User: What chemical problem does this site pose?

Reply: The target, a mixed lineage kinase domain-containing protein from Rhizoctonia solani, offers helices mixing positive, negative and small nonpolar side chains, beside an N-terminal loop. A binder must cover the greasy patches while satisfying nearby charges and exposed backbone. All structures and outcomes here are computed predictions of the interface, not measurements.

User: The target sequence is: MDLGVPNEILGIVVAAARDIHKRSQDISVHRRQCTQMAQRCAELVNSLREQEDALENAKLREAVDELEGVLLKIRKKVFEWADLGRVKSFMRQEQVADDIDTFNGLLDTHINKFQILTSIELNRQQRKMDLYRQNDQEEMKEMLHKIIRSVDDLATAVGMRDDVPKLMQTIQEELKGEQPDTEKYQALRGGLDTLHVKTGILPPLTDRMIPNIWTRGNVH

The starting nanobody is: QVQLQESGGGLVQAGGSLRLSCAGSGRTSILYTMAWFRQAPGKEREFVSSIELDDDSTVYRDSVKGRFTIARDNAANAVYLQMNSLKPEDTAVYYCAASKIFAPFDYWGQGTQVTVSS

This is the structural model for those sequences.
């Protein structure tokens, strides 16, 4: 066997796992979750490679073929995310998070159907994913604050008119957690006002939450 | 089922050169990254250099950049570390290590002594 040269049947899934992992380092949002998903892909491929002598087994061959399909879907999305700029990635971050959750579900289904990993290995993967999701959520708060304080980043956001309502909603949710007399609160308010003035789009506060906020004498 | 064997260590004067080799045997097709580490007496093991077997991309510890080169030796199913302009502080046991795709370095050689005299 040549050093680092995979068996022919497994070569495609090895290459896909490599591509996913290398490109996952380049995404701007939810990077820890994406990197952990990429690590899960690599661990699946490594587990299947340990069984390569049994590739005549129809069930193992089916597992490799189905994993290829899953990995190619993941690879396509990770490449798309890696090609987005920082601001565009942030404005579409909910879709990225939803896609990661979908892919982790596909990996879970594949692992369970073919019993590729032990329960110990799965539990470790799940604990890491939960930690990384929480850390990515905190990083998203920091990214929001950096974007609203940057003239160039706000200008980019203004140009993405279809995505502006979601950004406004994100700012409004963050405002709920800030005290009105803080610099952070004032920056969030300023960013929301700038988006409204520059785009003409009204913040999506059209239901039951607006009246409760306004009882304190402030209007968003 | 993967075994790594270092060779090429020895004694050399400062400013001299050595080439270390790490030959793999067994199921080496599963390996993805190969690396060199070193450990001087009384010190922790430290990273020296690595090569990714898919595209030959390399990483070097800052203190060895420009002096050391890691590369594949396909004819010998191995990687090598060319060490030039050796200094007394390069004196250490040098270990070859390898990993599966994006996994810890789980495969280690037994090490080879490099001694650089002034």
């Amino acid at each position: 066997m040549d050093l680092g040269v995979p068996n022919e049947i497994l070569g495609i899934v090895v290459a896909a796992a490599r591509d996913i992992h290398k490109r996952s380092q380049d995404i701007s949002v939810h990077r820890r979750q994406c990197t952990q998903m990429a690590q899960r892909c690599a661990e699946l491929v490594n587990s299947l490679r340990e069984q390569e002598d049994a590739l005549e087994n129809a069930k193992l061959r089916e597992a490799v073929d189905e994993l290829e399909g899953v990995l190619l879907k993941i690879r396509k999305k990770v490449f798309e995310w890696a090609d987005l700029g920082r601001v565009k990635s942030f404005m579409r971050q909910e879709q990225v998070a939803d896609d990661i959750d979908t892919f982790n579900g596909l990996l879970d289904t594949h692992i369970n159907k073919f019993q590729i990993l032990t329960s110990i290995e799965l539990n470790r993967q799940q604990r890491k994913m939960d930690l990384y999701r929480q850390n990515d959520q905190e990083e998203m708060k920091e990214m929001l604050h950096k974007i609203i304080r940057s003239v160039d980043d706000l200008a980019t956001a203004v140009g993405m008119r279809d995505d502006v309502p979601k950004l406004m909603q994100t700012i409004q949710e963050e405002l709920k957690g800030e005290q009105p007399d803080t610099e952070k609160y004032q920056a969030l308010r300023g960013g929301l006002d700038t988006l409204h003035v520059k785009t003409g789009i009204l913040p999506p506060l059209t239901d039951r939450m607006i009246p409760n906020i306004w009882t304190r004498g402030n209007v968003h | 089922q993967v075994q790594l064997q270092e060779s090429g260590g020895g004694l050399v004067q400062a400013g001299g050169s050595l080439r270390l080799s790490c030959a793999g045997s067994g199921r080496t097709s599963i390996l993805y990254t190969m690396a060199w580490f070193r450990q001087a007496p009384g010190k922790e093991r430290e990273f020296v250099s690595s090569i990714e077997l898919d595209d030959d991309s390399t990483v070097y510890r800052d203190s060895v950049k420009g002096r050391f080169t890691i590369a594949r030796d396909n004819a010998a199913n191995a990687v090598y570390l060319q060490m030039n302009s050796l200094k007394p502080e390069d004196t250490a046991v040098y270990y070859c290590a390898a990993s599966k795709i994006f996994a810890p370095f789980d495969y280690w050689g037994q090490g080879t002594q490099v001694t650089v005299s002034s």

Numbering is sequential along each chain, not an antibody scheme. Round one makes I101Y and F102Y in CDR3. The binder's Ile101 rests against target Ala17, Arg18 and Ala42, and its Phe102 against Arg18, His21 and Ala42. Is predicted binding increased, decreased or unchanged?

Reply: Decreased, greatly, with no reliable binding arrangement. Extra bulk and hydroxyls may suit this snug surface poorly, though neither change is tested alone. The starting design remains the baseline.

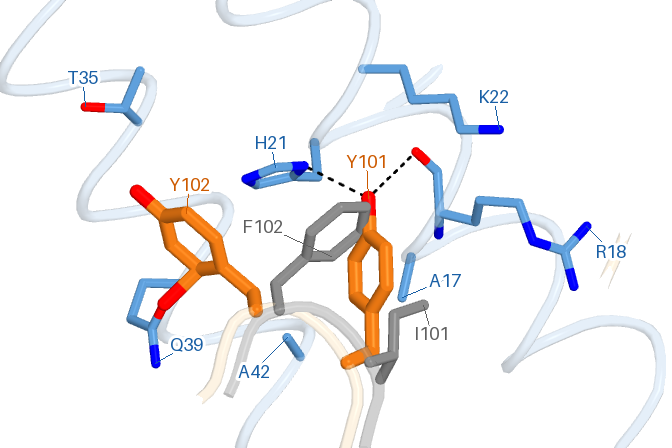
I101Y and F102Y near target Ala17, Arg18, His21 and Ala42, with old side chains gray, new ones orange and target residues blue. In every panel, a dashed line is a polar contact in that particular model; the description keeps to bonds found in a majority of the models.

User: In CDR1, Ser29's backbone hydrogen-bonds to target Arg49. Is the binder improved by S29F together with I101L?

Reply: It appears not; predicted binding worsens sharply. The complex is too uncertain to show which change is responsible, and both are dropped.

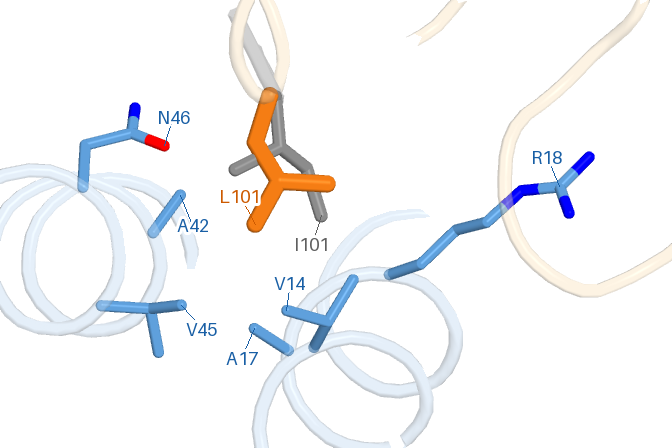
I101L beside target Ala17, Arg18, Ala42 and Asn46.

User: CDR1's Thr28 touches target Leu3 and pairs backbones with Gly4. If T28I were made, would you expect a stronger or weaker binder?

Reply: Stronger, in the prediction. Ile28 keeps those contacts and adds target Met1 and Asp2. Isoleucine retains threonine's branched shape but offers more hydrocarbon, which probably covers this loop better. T28I joins the baseline.

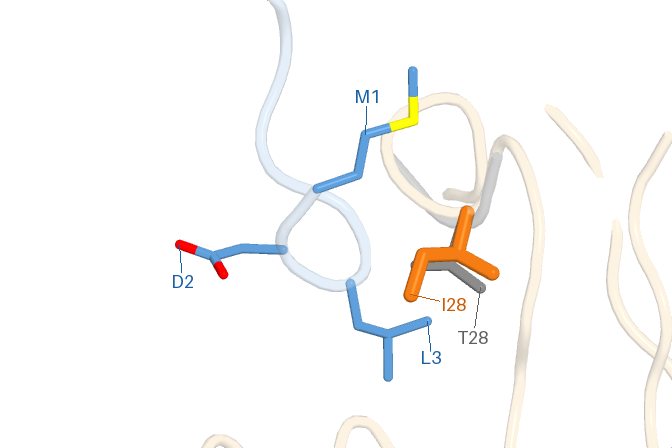
T28I against target Met1, Asp2 and Leu3.

User: The next round pairs D54Y with I101L. CDR2's Asp54 forms salt bridges with target Arg18 and Lys22, while Ile101 touches Ala17 and Arg18. Pick the word for predicted binding: stronger or weaker?

Reply: Stronger, and both are kept. Tyr54 loses the bridges but lies against Arg18, as aromatic rings often do with arginine. Leu101 shifts toward target Ala42, retaining the backbone hydrogen bond to Asn46. Credit cannot be divided, but leucine is tolerated here, casting suspicion on S29F in round two.

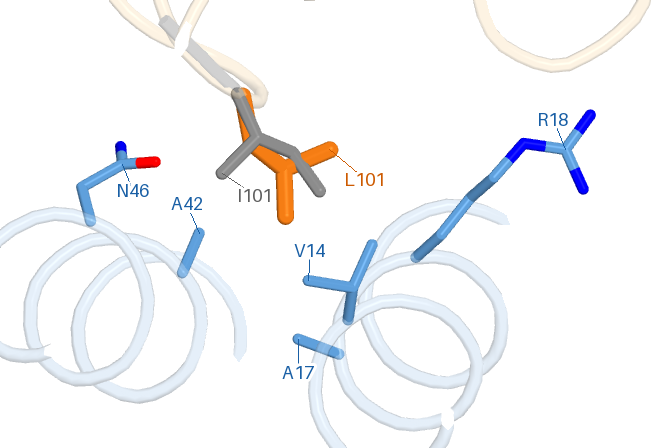
I101L among target Ala17, Arg18, Ala42 and Asn46.

User: CDR3's Lys100 touches target Asn46 and pairs with Glu50, while Leu101 covers Ala42. Do K100T and L101S confer improved recognition?

Reply: No, predicted recognition worsens greatly, and no dependable complex emerges. Shortening both side chains may strip away too much packing. Neither stays.

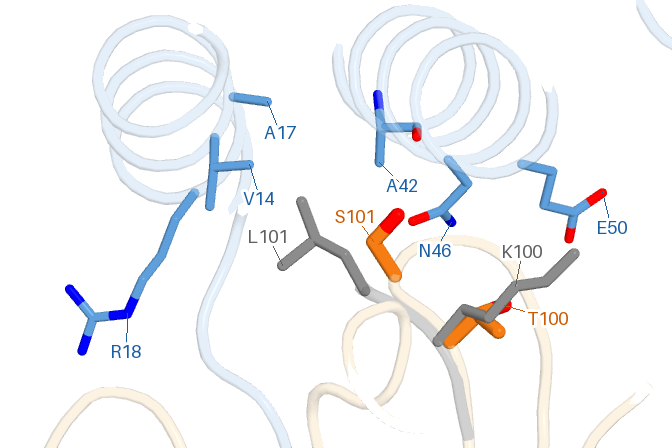
K100T and L101S, laid onto the earlier design's pose, near target Ala42, Asn46 and Glu50.

User: Ser29 now touches target Met1 as well as Arg49, and CDR1's Tyr32 has no consistent partner. Classify the predicted effect of S29R with Y32I on binding.

Reply: Decreased, so the baseline holds. Arg29 reaches target Val5 and Asn7, hydrogen-bonding to Val5's backbone, while Ile32 only grazes Val14 and Arg49. These contacts do not explain the loss, though added positive charge near the target's arginines could contribute.

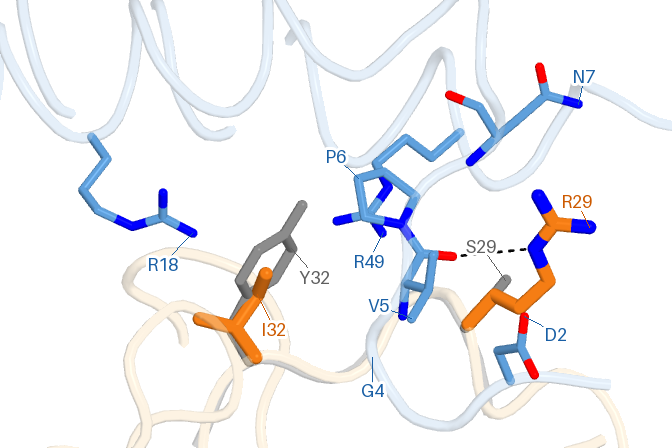
S29R and Y32I near target Val5, Asn7, Arg18 and Arg49.

User: Leu101 sits on target Ala42, with its backbone bonded to Asn46. Is the binder improved by L101K?

Reply: It appears not; predicted binding is far worse, with no trustworthy placement. Lysine probably brings an unpaired charge into a nonpolar spot beside target Arg18. Leucine stays.

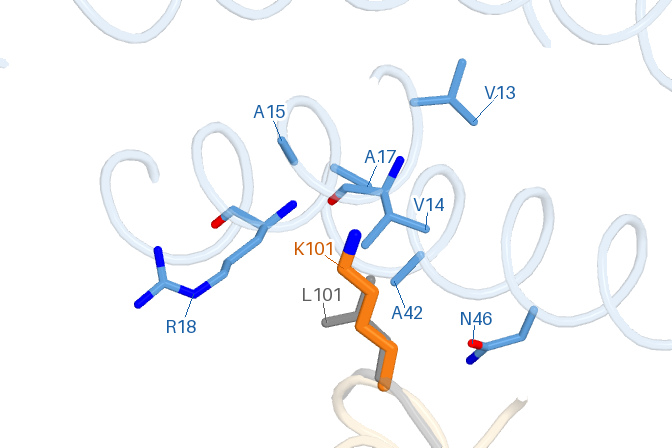
L101K, laid onto the earlier design's pose, near target Ala17, Arg18 and Ala42.

User: CDR1's Arg27 touches target Glu50 and forms a salt bridge with Asp53. Would R27S make a stronger or weaker binder?

Reply: Neither; predicted binding is comparable. Ser27 merely brushes target Met1, so the lost bridge seems to contribute little, perhaps because water competes for it. The baseline keeps arginine.

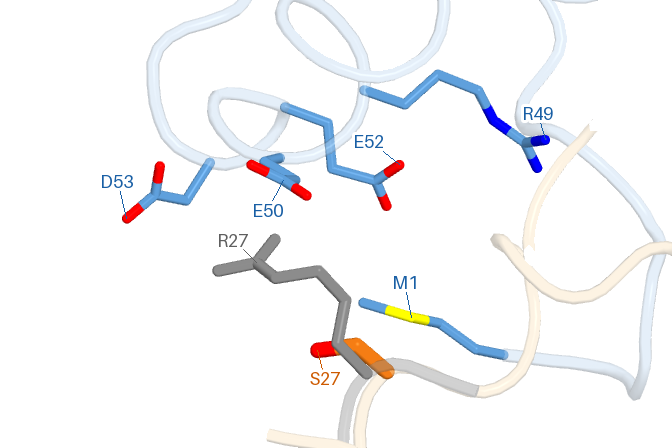
R27S near target Met1, Glu50 and Asp53.

User: Phe102 nestles against target Arg18, His21, Lys22 and Ala42, with its backbone bonded to Gln39. Is F102W's predicted binding stronger or weaker?

Reply: Weaker. Trp102 gains packing and another hydrogen bond with Gln39 but loses Arg18 and Lys22. Elsewhere, Arg27 gains a bridge to target Glu52 and Leu101 reaches Ala17, without making up the difference. The larger ring probably fits less well, so phenylalanine stays.

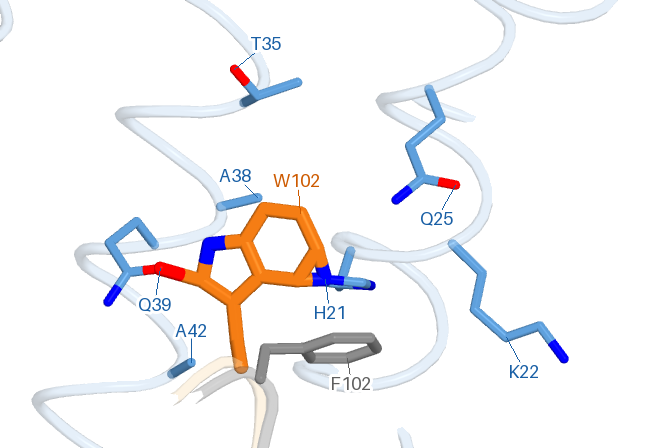
F102W beside target His21, Lys22, Gln39 and Ala42.

User: With Lys100 paired to target Glu50 and Phe102 against His21 and its neighbors, do K100E and F102L improve recognition?

Reply: No, predicted recognition worsens markedly, leaving the binder's position uncertain. Glu100 could repel Glu50, and leucine lacks the ring's flat surface; either might be responsible. Both are discarded.

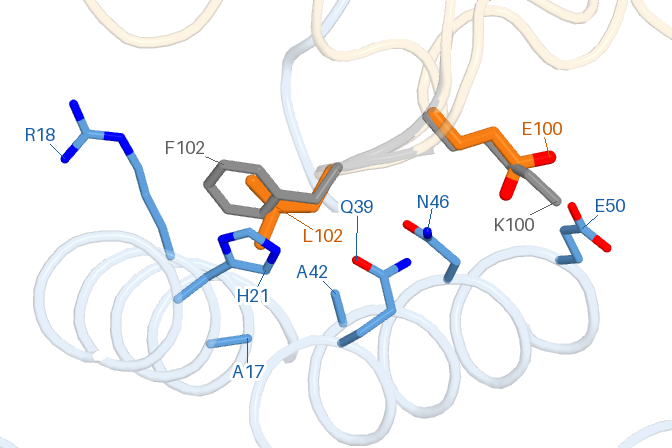
K100E and F102L, laid onto the earlier design's pose, near target Arg18, His21 and Glu50.

User: Tyr54 lies along target Arg18. Does Y54E leave predicted binding increased, decreased or unchanged?

Reply: Essentially unchanged. Glu54 still touches Arg18 and adds a salt bridge, so charge pairing apparently substitutes for the ring. The baseline retains tyrosine.

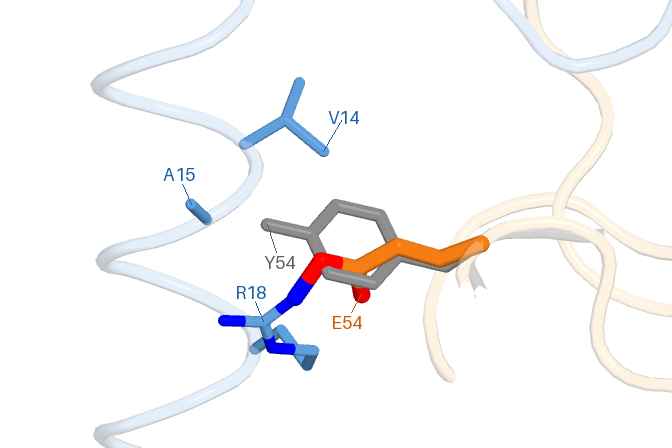
Y54E near target Val14, Ala15 and Arg18.

User: Lys100 still contacts target Asn46 and bridges to Glu50. Is the binder improved by K100Q?

Reply: It appears so; predicted binding strengthens. Gln100 touches both residues and hydrogen-bonds to Asn46's backbone, while Leu101 gains target Ala17. A neutral amide may settle here more easily than a charge that must shed water. K100Q is carried forward.

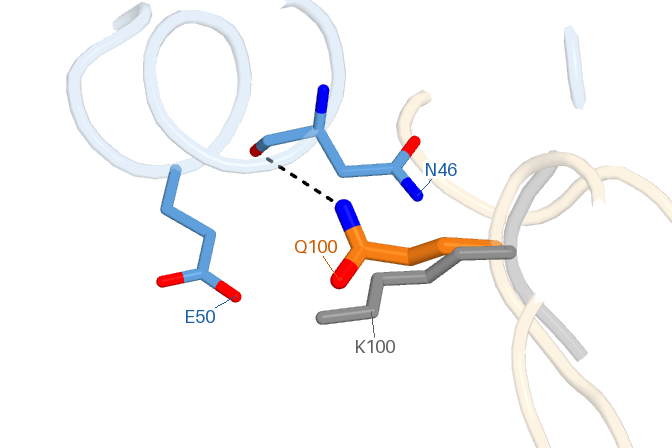
K100Q beside target Asn46 and Glu50.

User: CDR1's Leu31 only skims target Leu3 and Gly4. With L31Y, would you expect a stronger or weaker binder?

Reply: Much weaker, with no convincing complex predicted. Such light contacts do not explain this; leucine may support the binder's own loop, or tyrosine may lack room. Leu31 stays.

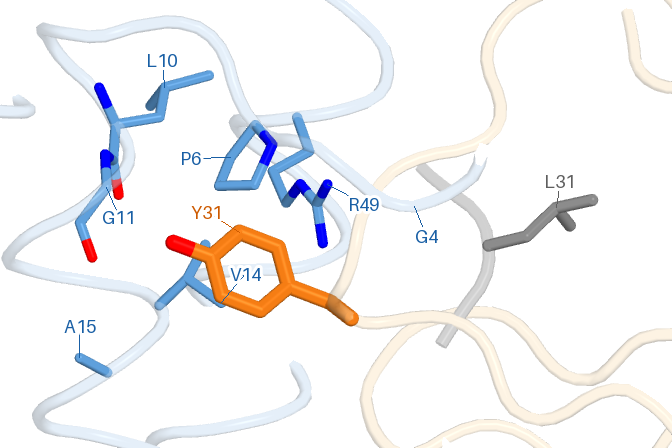
L31Y, laid onto the earlier design's pose, near target Gly4, Pro6, Leu10 and Val14.

User: Arg27 now touches target Met1 and pairs with Asp53, while Tyr32 rests on Arg18. For R27H with Y32E, is predicted binding stronger or weaker?

Reply: Stronger, and both enter the baseline. His27 touches target Met1 and Glu50 and hydrogen-bonds to Glu52. Glu32 bridges target Arg18 and Arg49, and binder Ile30 gains Glu50. An acid between two arginines is an appealing explanation, but neither change is isolated.

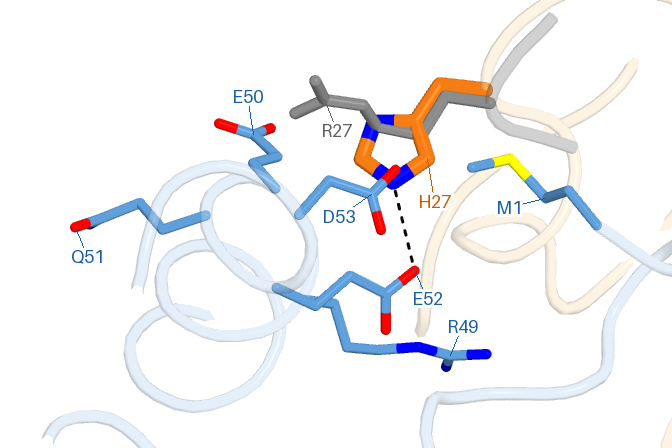
R27H near target Met1, Glu50, Glu52 and Asp53.

User: Tyr54 now hydrogen-bonds to target Lys22 while lying on Arg18. Does Y54I confer improved recognition?

Reply: No, predicted recognition worsens. Ile54 keeps Arg18 but loses the Lys22 bond. Since glutamate matched tyrosine earlier, this position seems to prefer a polar tip for these basic neighbors. Tyrosine stays.

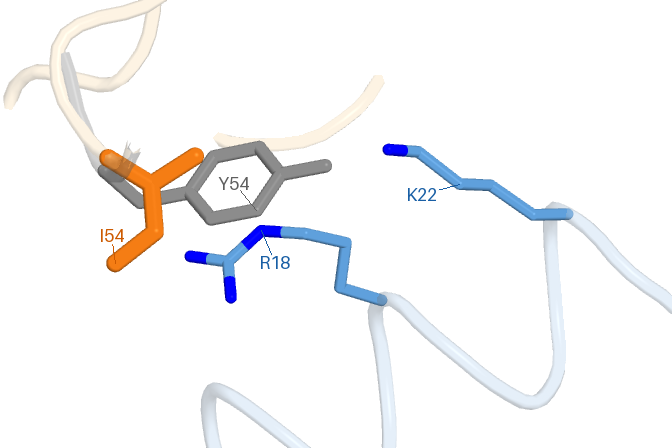
Y54I beside target Arg18 and Lys22.

User: Which design is best overall?

Reply: The one carrying R27H, T28I, Y32E, D54Y, K100Q and I101L. It has a confidently modelled interface and far better predicted binding than the start: QVQLQESGGGLVQAGGSLRLSCAGSGHISILETMAWFRQAPGKEREFVSSIELYDDSTVYRDSVKGRFTIARDNAANAVYLQMNSLKPEDTAVYYCAASQLFAPFDYWGQGTQVTVSS

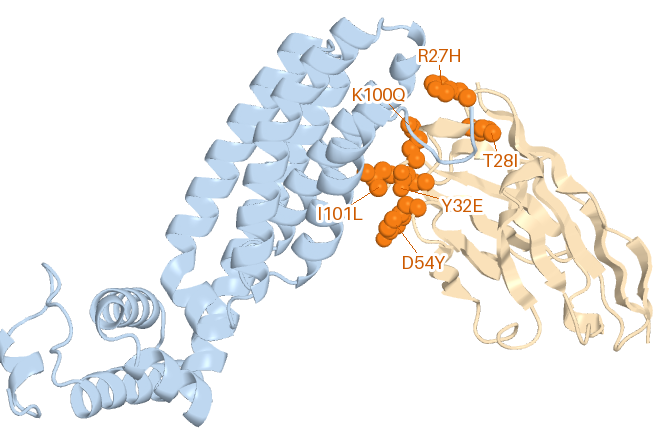
The final complex, with the target pale blue, the binder pale orange and side chains that differ from the start as orange spheres.

User: What does this target want from a binder?

Reply: The predictions favor leucine or isoleucine at binder position 101 and phenylalanine at 102, covering target Ala17, Arg18, His21 and Ala42 while their backbones bond to Asn46 and Gln39. They favor isoleucine at 28 against the target's N-terminal loop and glutamine at 100 beside Asn46. The target's basic patch suits tyrosine or glutamate at 54 and, in combination with His27, glutamate at 32. Salt bridges from binder positions 27 and 100 appear dispensable.

The predictions argue against lysine at 101, tryptophan at 102, tyrosine at 31 and isoleucine at 54. Large residues at 29 also look risky, though they appear only alongside other changes.